# A nanobody against a Fis family transcriptional regulator

A leucine near the end of a target helix met the starting nanobody in two ways, offering its side chain for nonpolar packing and its backbone for hydrogen bonding. The target was a Fis family transcriptional regulator from Burkholderiaceae. All structures and binding outcomes described here were predicted by computation, and none was measured.

Target sequence: MDQASVREQSLAYHLALATCRNGHGNGHLCNELMRAIYVAWFLQQAGYGNEPVEKFKTTEHAIEDALARAHESNEWLLAGDAMPAFEGLLALHDSQLAVAPLHKIIEAERRLKHFLAGTASSPIPETDRGDF

Starting nanobody: EVQLVESGGGLVQPGGSLRLSCAASGFTISFATMSWVRQAPGKGLEWIGRINFFGDTAYNPSLKSLVTISRDNSKNTLYLQMNSLRAEDTATYYCAKAKRALINSGNIDALDYWGQGTTVTVSS

Predicted starting complex, target first:
């Protein structure tokens, strides 16, 4: 993977997380973070990484809660107790972008696009057994 | 307070086109998953499609070639473009907000706020 491209993408995602943590986030930054985490999930499914599924679910729930809160209070905050999960998954994704062949990254992005065009509730399975 | 107000219905001839609008207030539509649903006279509810939080669309396969969903975030307004209309497209058309922002549902039970509907009649 091109190191300049990895650095550019890494900076964008980590800046988005920091902005959302500091209370200056918005729906666009939450969108960018969730897309990155879903691509990280698909790359892990393809053999790039070994993070617990619970970590991915934690970040997904934190973004859903932030969006729900923004509808009620116009505040854009990610819960502080979810920050280690976000930081861990963005670090995973940095490693994936550096290591994975380009065609695997493109395939993961295509899987994201397919998910977004469908009707499934989440690409990340519920822990052990789904509760939804 | 969440409100959804549909407009743009009316009488249209077969083969015609129509664009429906859904003005949203009390929330930002670009941060929600929004659906269009219709109900023909004497029939059940039929899901048409949705635009999700990410801006991607999905459609009922039987209607996919006839409809397009879009939104104008600056006007907080959802649209349904319908083309090549037929008599069987006569229905009340509703916009609705999904319970959760990150998921789409073709399941009507996942929609928690509904507009009043706008009626489309396709007749010669």
């Amino acid at each position: 993977m091109d190191q300049a491209s990895v650095r550019e993408q890494s900076l964008a995602y980590h800046l988005a997380l920091a902005t959302c943590r500091n209370g200056h986030g918005n729906g666009h930054l939450c969108n960018e973070l969730m897309r990155a985490i879903y691509v990280a999930w698909f790359l892990q499914q393809a053999g790039y990484g070994n993070e617990p599924v619970e970590k991915f679910k934690t970040t997904e729930h934190a973004i859903e809660d932030a969006l729900a809160r923004a509808h009620e209070s116009n505040e854009w905050l990610l819960a502080g107790d979810a920050m280690p999960a976000f930081e861990g998954l963005l670090a995973l994704h940095d490693s994936q972008l550096a290591v994975a062949p380009l065609h695997k990254i493109i395939e993961a992005e295509r899987r994201l696009k397919h998910f977004l065009a469908g009707t499934a509730s989440s690409p990340i399975p519920e822990t052990d057994r789904g509760d939804f | 307070e969440v409100q959804l107000v549909e407009s743009g219905g009316g009488l249209v001839q077969p083969g015609g086109s129509l664009r429906l609008s859904c003005a949203a207030s009390g929330f930002t539509i670009s941060f929600a998953t929004m659906s269009w649903v219709r109900q023909a006279p004497g029939k059940g509810l039929e899901w048409i499609g949705r635009i999700n939080f990410f801006g991607d669309t999905a459609y009922n396969p039987s209607l996919k070639s006839l409809v397009t969903i879009s939104r104008d975030n600056s006007k907080n307004t959802l649209y349904l473009q319908m083309n090549s209309l037929r008599a069987e497209d006569t229905a009340t058309y509703y916009c609705a907000k999904a319970k959760r922002a990150l998921i789409n549902s073709g399941n009507i039970d996942a929609l928690d706020y509904w507009g009043q509907g706008t009626t489309v009649t396709v007749s010669s």

Residues are numbered sequentially along each chain, without an antibody numbering scheme. The leucine, target L116, faced the binder's CDR2 loop, where R50 and N52 hydrogen-bonded to its backbone while F54 and D56 lay against it. In CDR3, binder R100, A101 and L102 gathered around target E64. In CDR1, binder F27 rested on target H71, and binder F31 on target G27 and W76. Each round tested a variant of the working design, the best up to that point, beginning with the starting nanobody.

Round 1. The replacement F54→S changed a CDR2 residue that lay among target N31, M34, R35, Y38 and L116 and hydrogen-bonded through its backbone to R35. The variant ranked lower and was set aside. It could not be placed on the target with confidence, probably because a small hydroxyl side chain left bare the surface that the ring had covered.

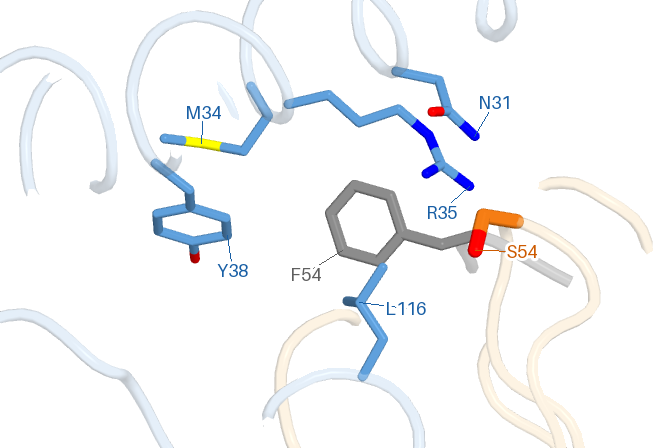
Binder F54→S, overlaid on the earlier design's pose, with the old side chain in gray, the new one in orange and target N31, M34, R35, Y38 and L116 in blue. The close-ups each come from a single predicted structure, whose polar contacts are dashed; only those that persist from model to model count as bonds in the text.

Round 2. In CDR3, A101→L enlarged a residue that touched target L67 and made a hydrogen bond from its backbone to target E64. This was predicted to impair binding, so alanine stayed. No reliable pose emerged. With the backbone held so near the target helix, there may have been room for little more than a methyl group.

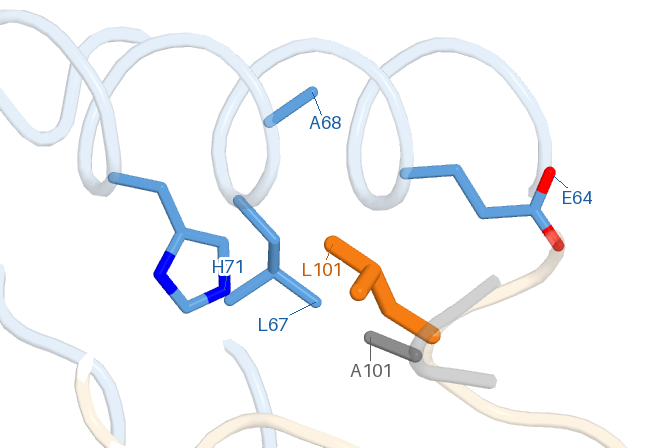
Binder A101→L beside target E64, L67, A68 and H71.

Round 3. F54→L put a branched aliphatic chain in place of the CDR2 ring that contacted target M34, Y38, L116 and their neighbours. The modelled interaction got weaker, and phenylalanine was retained. The variant's position on the target was uncertain. Since leucine is also nonpolar, the result suggested that hydrophobicity alone did not satisfy this site.

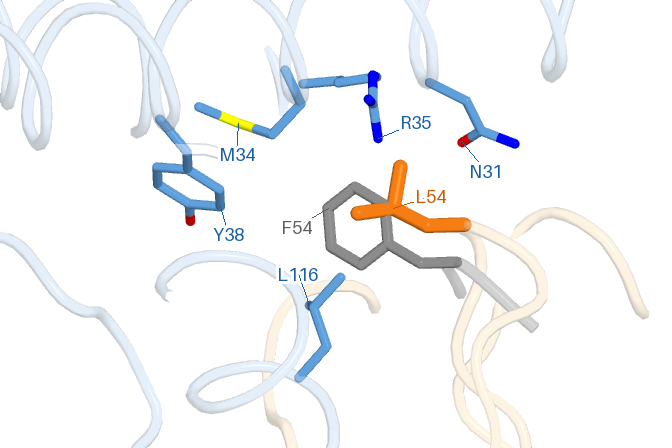
Binder F54→L among target N31, M34, R35, Y38 and L116.

Round 4. Binder L102, in CDR3, leaned on target M34 and E64, with its backbone hydrogen-bonded to the latter. The replacement L102→N was predicted to destabilize the complex and was dropped. No dependable contacts could be read from the model. Asparagine has roughly the shape of leucine, so the likely cost was putting a polar amide against the nonpolar methionine.

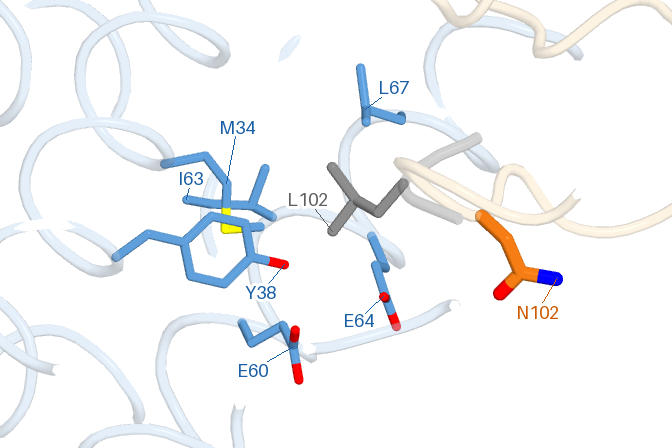
Binder L102→N with target M34, Y38, E60, I63, E64 and L67.

Round 5. F54→R brought a long, positively charged side chain to the CDR2 position whose ring lay against target R35 and the residues around it. This variant ranked below the working design, which stood unchanged. Its binding geometry was unresolved. Loss of the ring was a plausible cause, perhaps compounded by repulsion from R35.

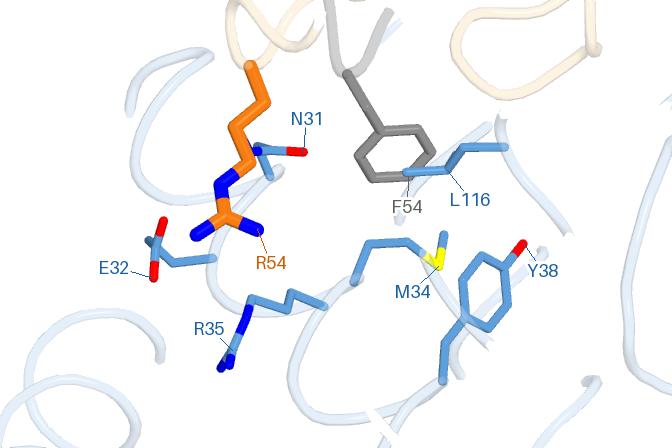
Binder F54→R near target N31, E32, M34, R35, Y38 and L116.

Round 6. With F54→M, a flexible thioether replaced the ring that spanned target L116 and the helix bearing M34 and Y38. Binding was predicted to suffer, and the replacement was discarded. Again the model gave no trustworthy placement. Taken with serine, leucine and arginine, methionine suggested that the site favored the broad, rigid face of an aromatic ring.

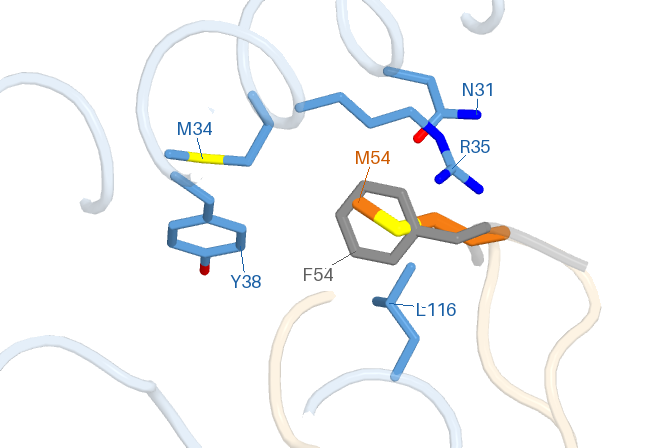
Binder F54→M with target N31, M34, R35, Y38 and L116.

Round 7. N52→V altered the CDR2 amide that hydrogen-bonded to the backbone of target L116. The modelled interaction weakened, leaving asparagine in place. No convincing arrangement of the complex was found. A valine side chain cannot form hydrogen bonds, so it probably left that part of the target backbone without a partner.

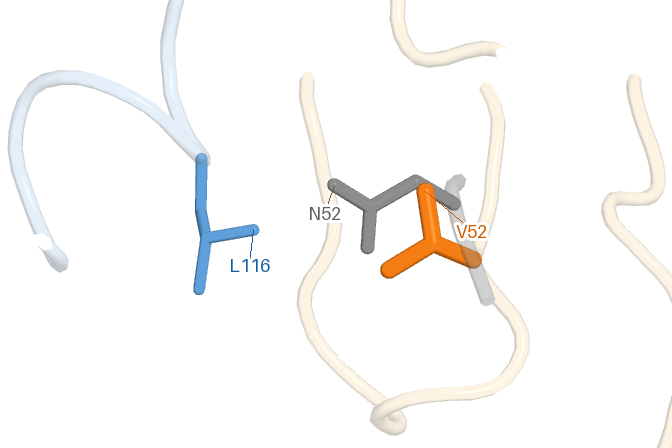
Binder N52→V next to target L116.

Round 8. F53→S in CDR2 and N104→S in CDR3 were made together. Binder F53 had nestled against target C30, N31 and L67, while binder N104 had only grazed target G118, T119 and A120. The pair ranked lower, and neither was kept. The variant had no well-defined pose. Serine would be expected to give up the ring's packing and shorten the reach of position 104, but the two effects could not be separated.

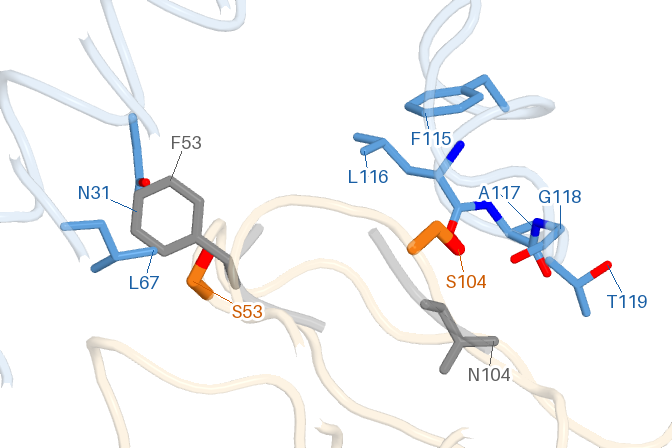
Binder F53→S and N104→S with target N31, L67 and the stretch from F115 to T119.

Round 9. D56→V removed the charge from a CDR2 residue that formed a salt bridge with target R35 and touched target L116. The replacement was predicted to improve binding, and the variant became the working design. Valine lost the salt bridge but lay against both L116 and A117 of the target. An exposed ion pair often gains little over contact with water, so covering these nonpolar side chains was probably worth more.

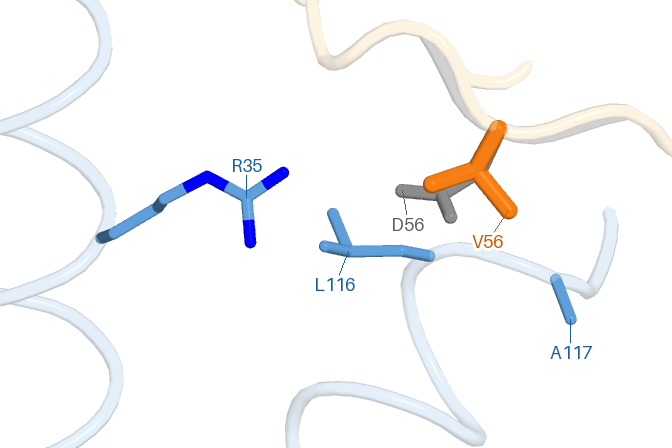
Binder D56→V beside target R35, L116 and A117.

Round 10. In the new working design, binder N104 hydrogen-bonded to the backbone of target F115 and rested on target T119. Lengthening it by a methylene, N104→Q, left the ranking about level, and asparagine was kept. Glutamine merely brushed target T119, A120 and S121. The contacts did not explain why losing the hydrogen bond cost so little.

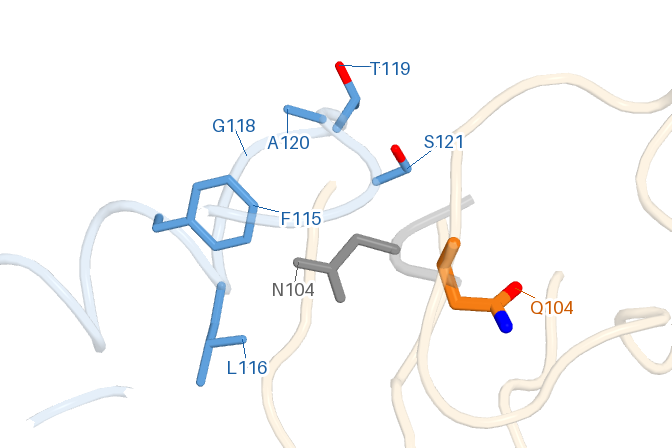
Binder N104→Q with target F115, L116 and the loop from G118 to S121.

Round 11. T57→N exchanged one small polar residue for another at a CDR2 position in faint contact with target A117. Predicted binding was essentially unchanged, and the replacement was not adopted. Asparagine made the same marginal contact, presumably lying too far out to matter much.

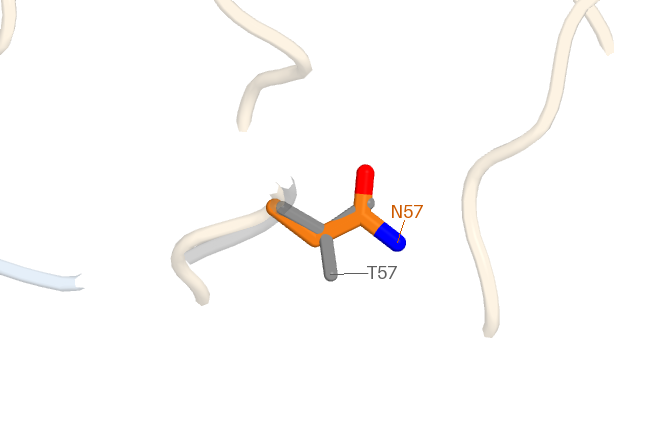
Binder T57→N, with no target residue near enough to be drawn.

Round 12. T57→N was next combined with I103→E in CDR3. Binder T57 skimmed target A117, and binder I103 had no lasting contact with the target. Together the replacements were predicted to stabilize the complex, and both entered the working design. Neither new side chain gained a contact, but other residues did. Binder R100 formed a salt bridge with target E64, and binder N104 traded its packing against target T119 for a hydrogen bond to the backbone of target G118. Because T57→N alone had been neutral, the gain seemed to require glutamate, by itself or with the asparagine. It may have suited an exposed position better than isoleucine and shifted how CDR3 sat.

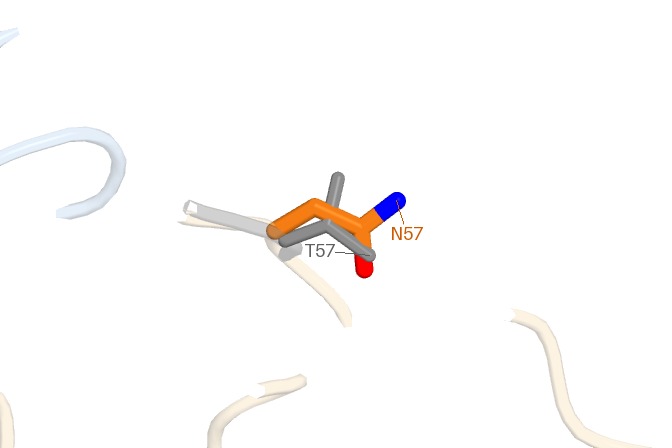
Binder T57→N, one of this round's two replacements, with no target residue within drawing range.

Round 13. S105→D placed a carboxylate at a CDR3 position where serine lightly touched target T119. The variant ranked lower and was not carried forward. Aspartate made the same slight contact, so the contacts offered no clear cause. One possibility was the cost of bringing a charge near an uncharged stretch of target loop with nothing to pair with it.

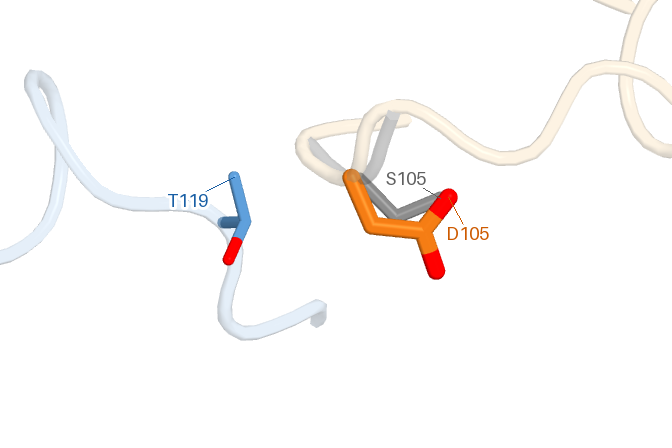
Binder S105→D near target T119.

Round 14. S105→T added a methyl group to the same serine at the edge of target T119. The modelled interaction got stronger, and threonine joined the working design. It now sat against target S121. The branched side chain probably supplied some packing surface while keeping the hydroxyl and avoiding the charge of aspartate.

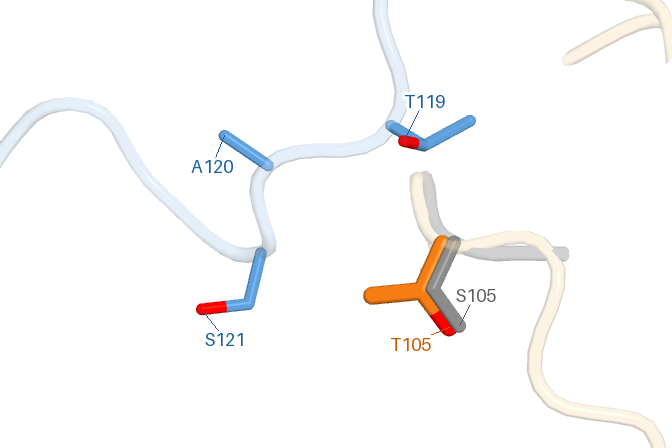
Binder S105→T beside target T119, A120 and S121.

Round 15. N107→D turned an amide into an acid at a CDR3 position that had no consistent contact with the target. The variant ranked about the same, so the working design stood. Aspartate likewise found no steady partner, which probably explained the indifference to its charge.

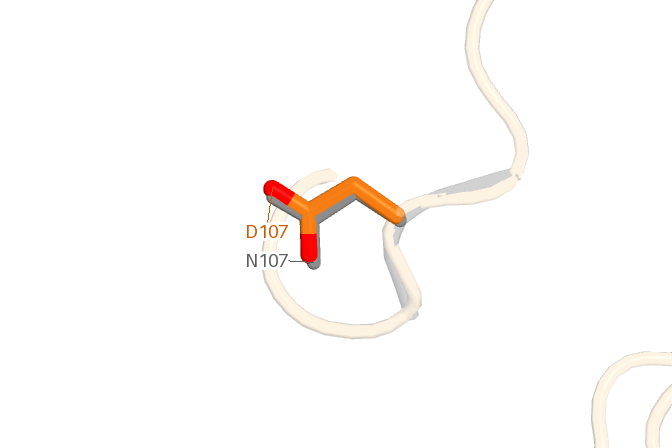
Binder N107→D, with no target residue close enough to appear.

The best design overall came from round 14 and carried D56→V, T57→N, I103→E and S105→T. It ranked far higher than the starting nanobody, and its interface was predicted with confidence.

Final nanobody: EVQLVESGGGLVQPGGSLRLSCAASGFTISFATMSWVRQAPGKGLEWIGRINFFGVNAYNPSLKSLVTISRDNSKNTLYLQMNSLRAEDTATYYCAKAKRALENTGNIDALDYWGQGTTVTVSS

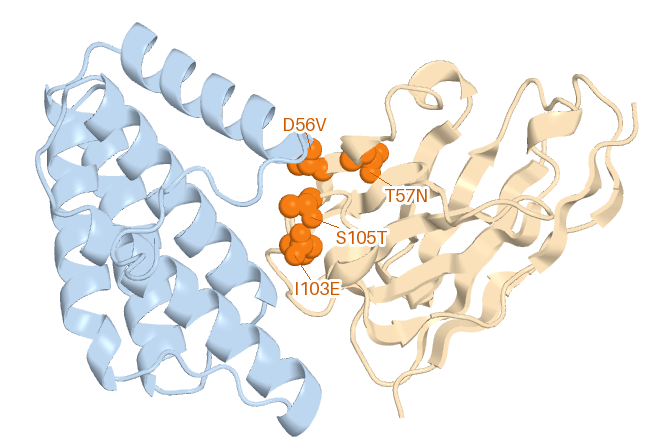
The whole final complex, with the target in pale blue, the binder in pale orange and the side chains that differ from the start as orange spheres.

## What the predictions favored

Against the target's helices, the predictions favored closely fitted nonpolar side chains. The clearest case was the aromatic ring at binder position 54, set among target N31, M34, R35, Y38 and L116. In CDR3 they preferred a small alanine at 101 against target L67 and a leucine at 102 against target M34 and I63, with both backbones hydrogen-bonded to target E64. Binder F53 also lay in this region, although it was never replaced alone.

Around target L116 and the loop beyond it, they favored hydrogen bonds to the target backbone together with compact, uncharged side chains. On the binder this meant an amide at 52, valine at 56 against target L116 and A117, and threonine at 105 against target S121. Binder N104 ended with hydrogen bonds to the backbone of target F115, G118 and A120, though glutamine had been tolerated there earlier. Glutamate at binder position 103 was favored in the company of N57, despite having no steady target contact. Binder F27, F31, R50 and R100 also formed part of the final interface, as did framework W47 against target T119, but none was varied.

The changes to avoid, as far as these predictions went, were loss of the ring at binder position 54, added bulk at 101, a polar side chain at 102, loss of hydrogen bonding at 52, and an aspartate at 56 or 105.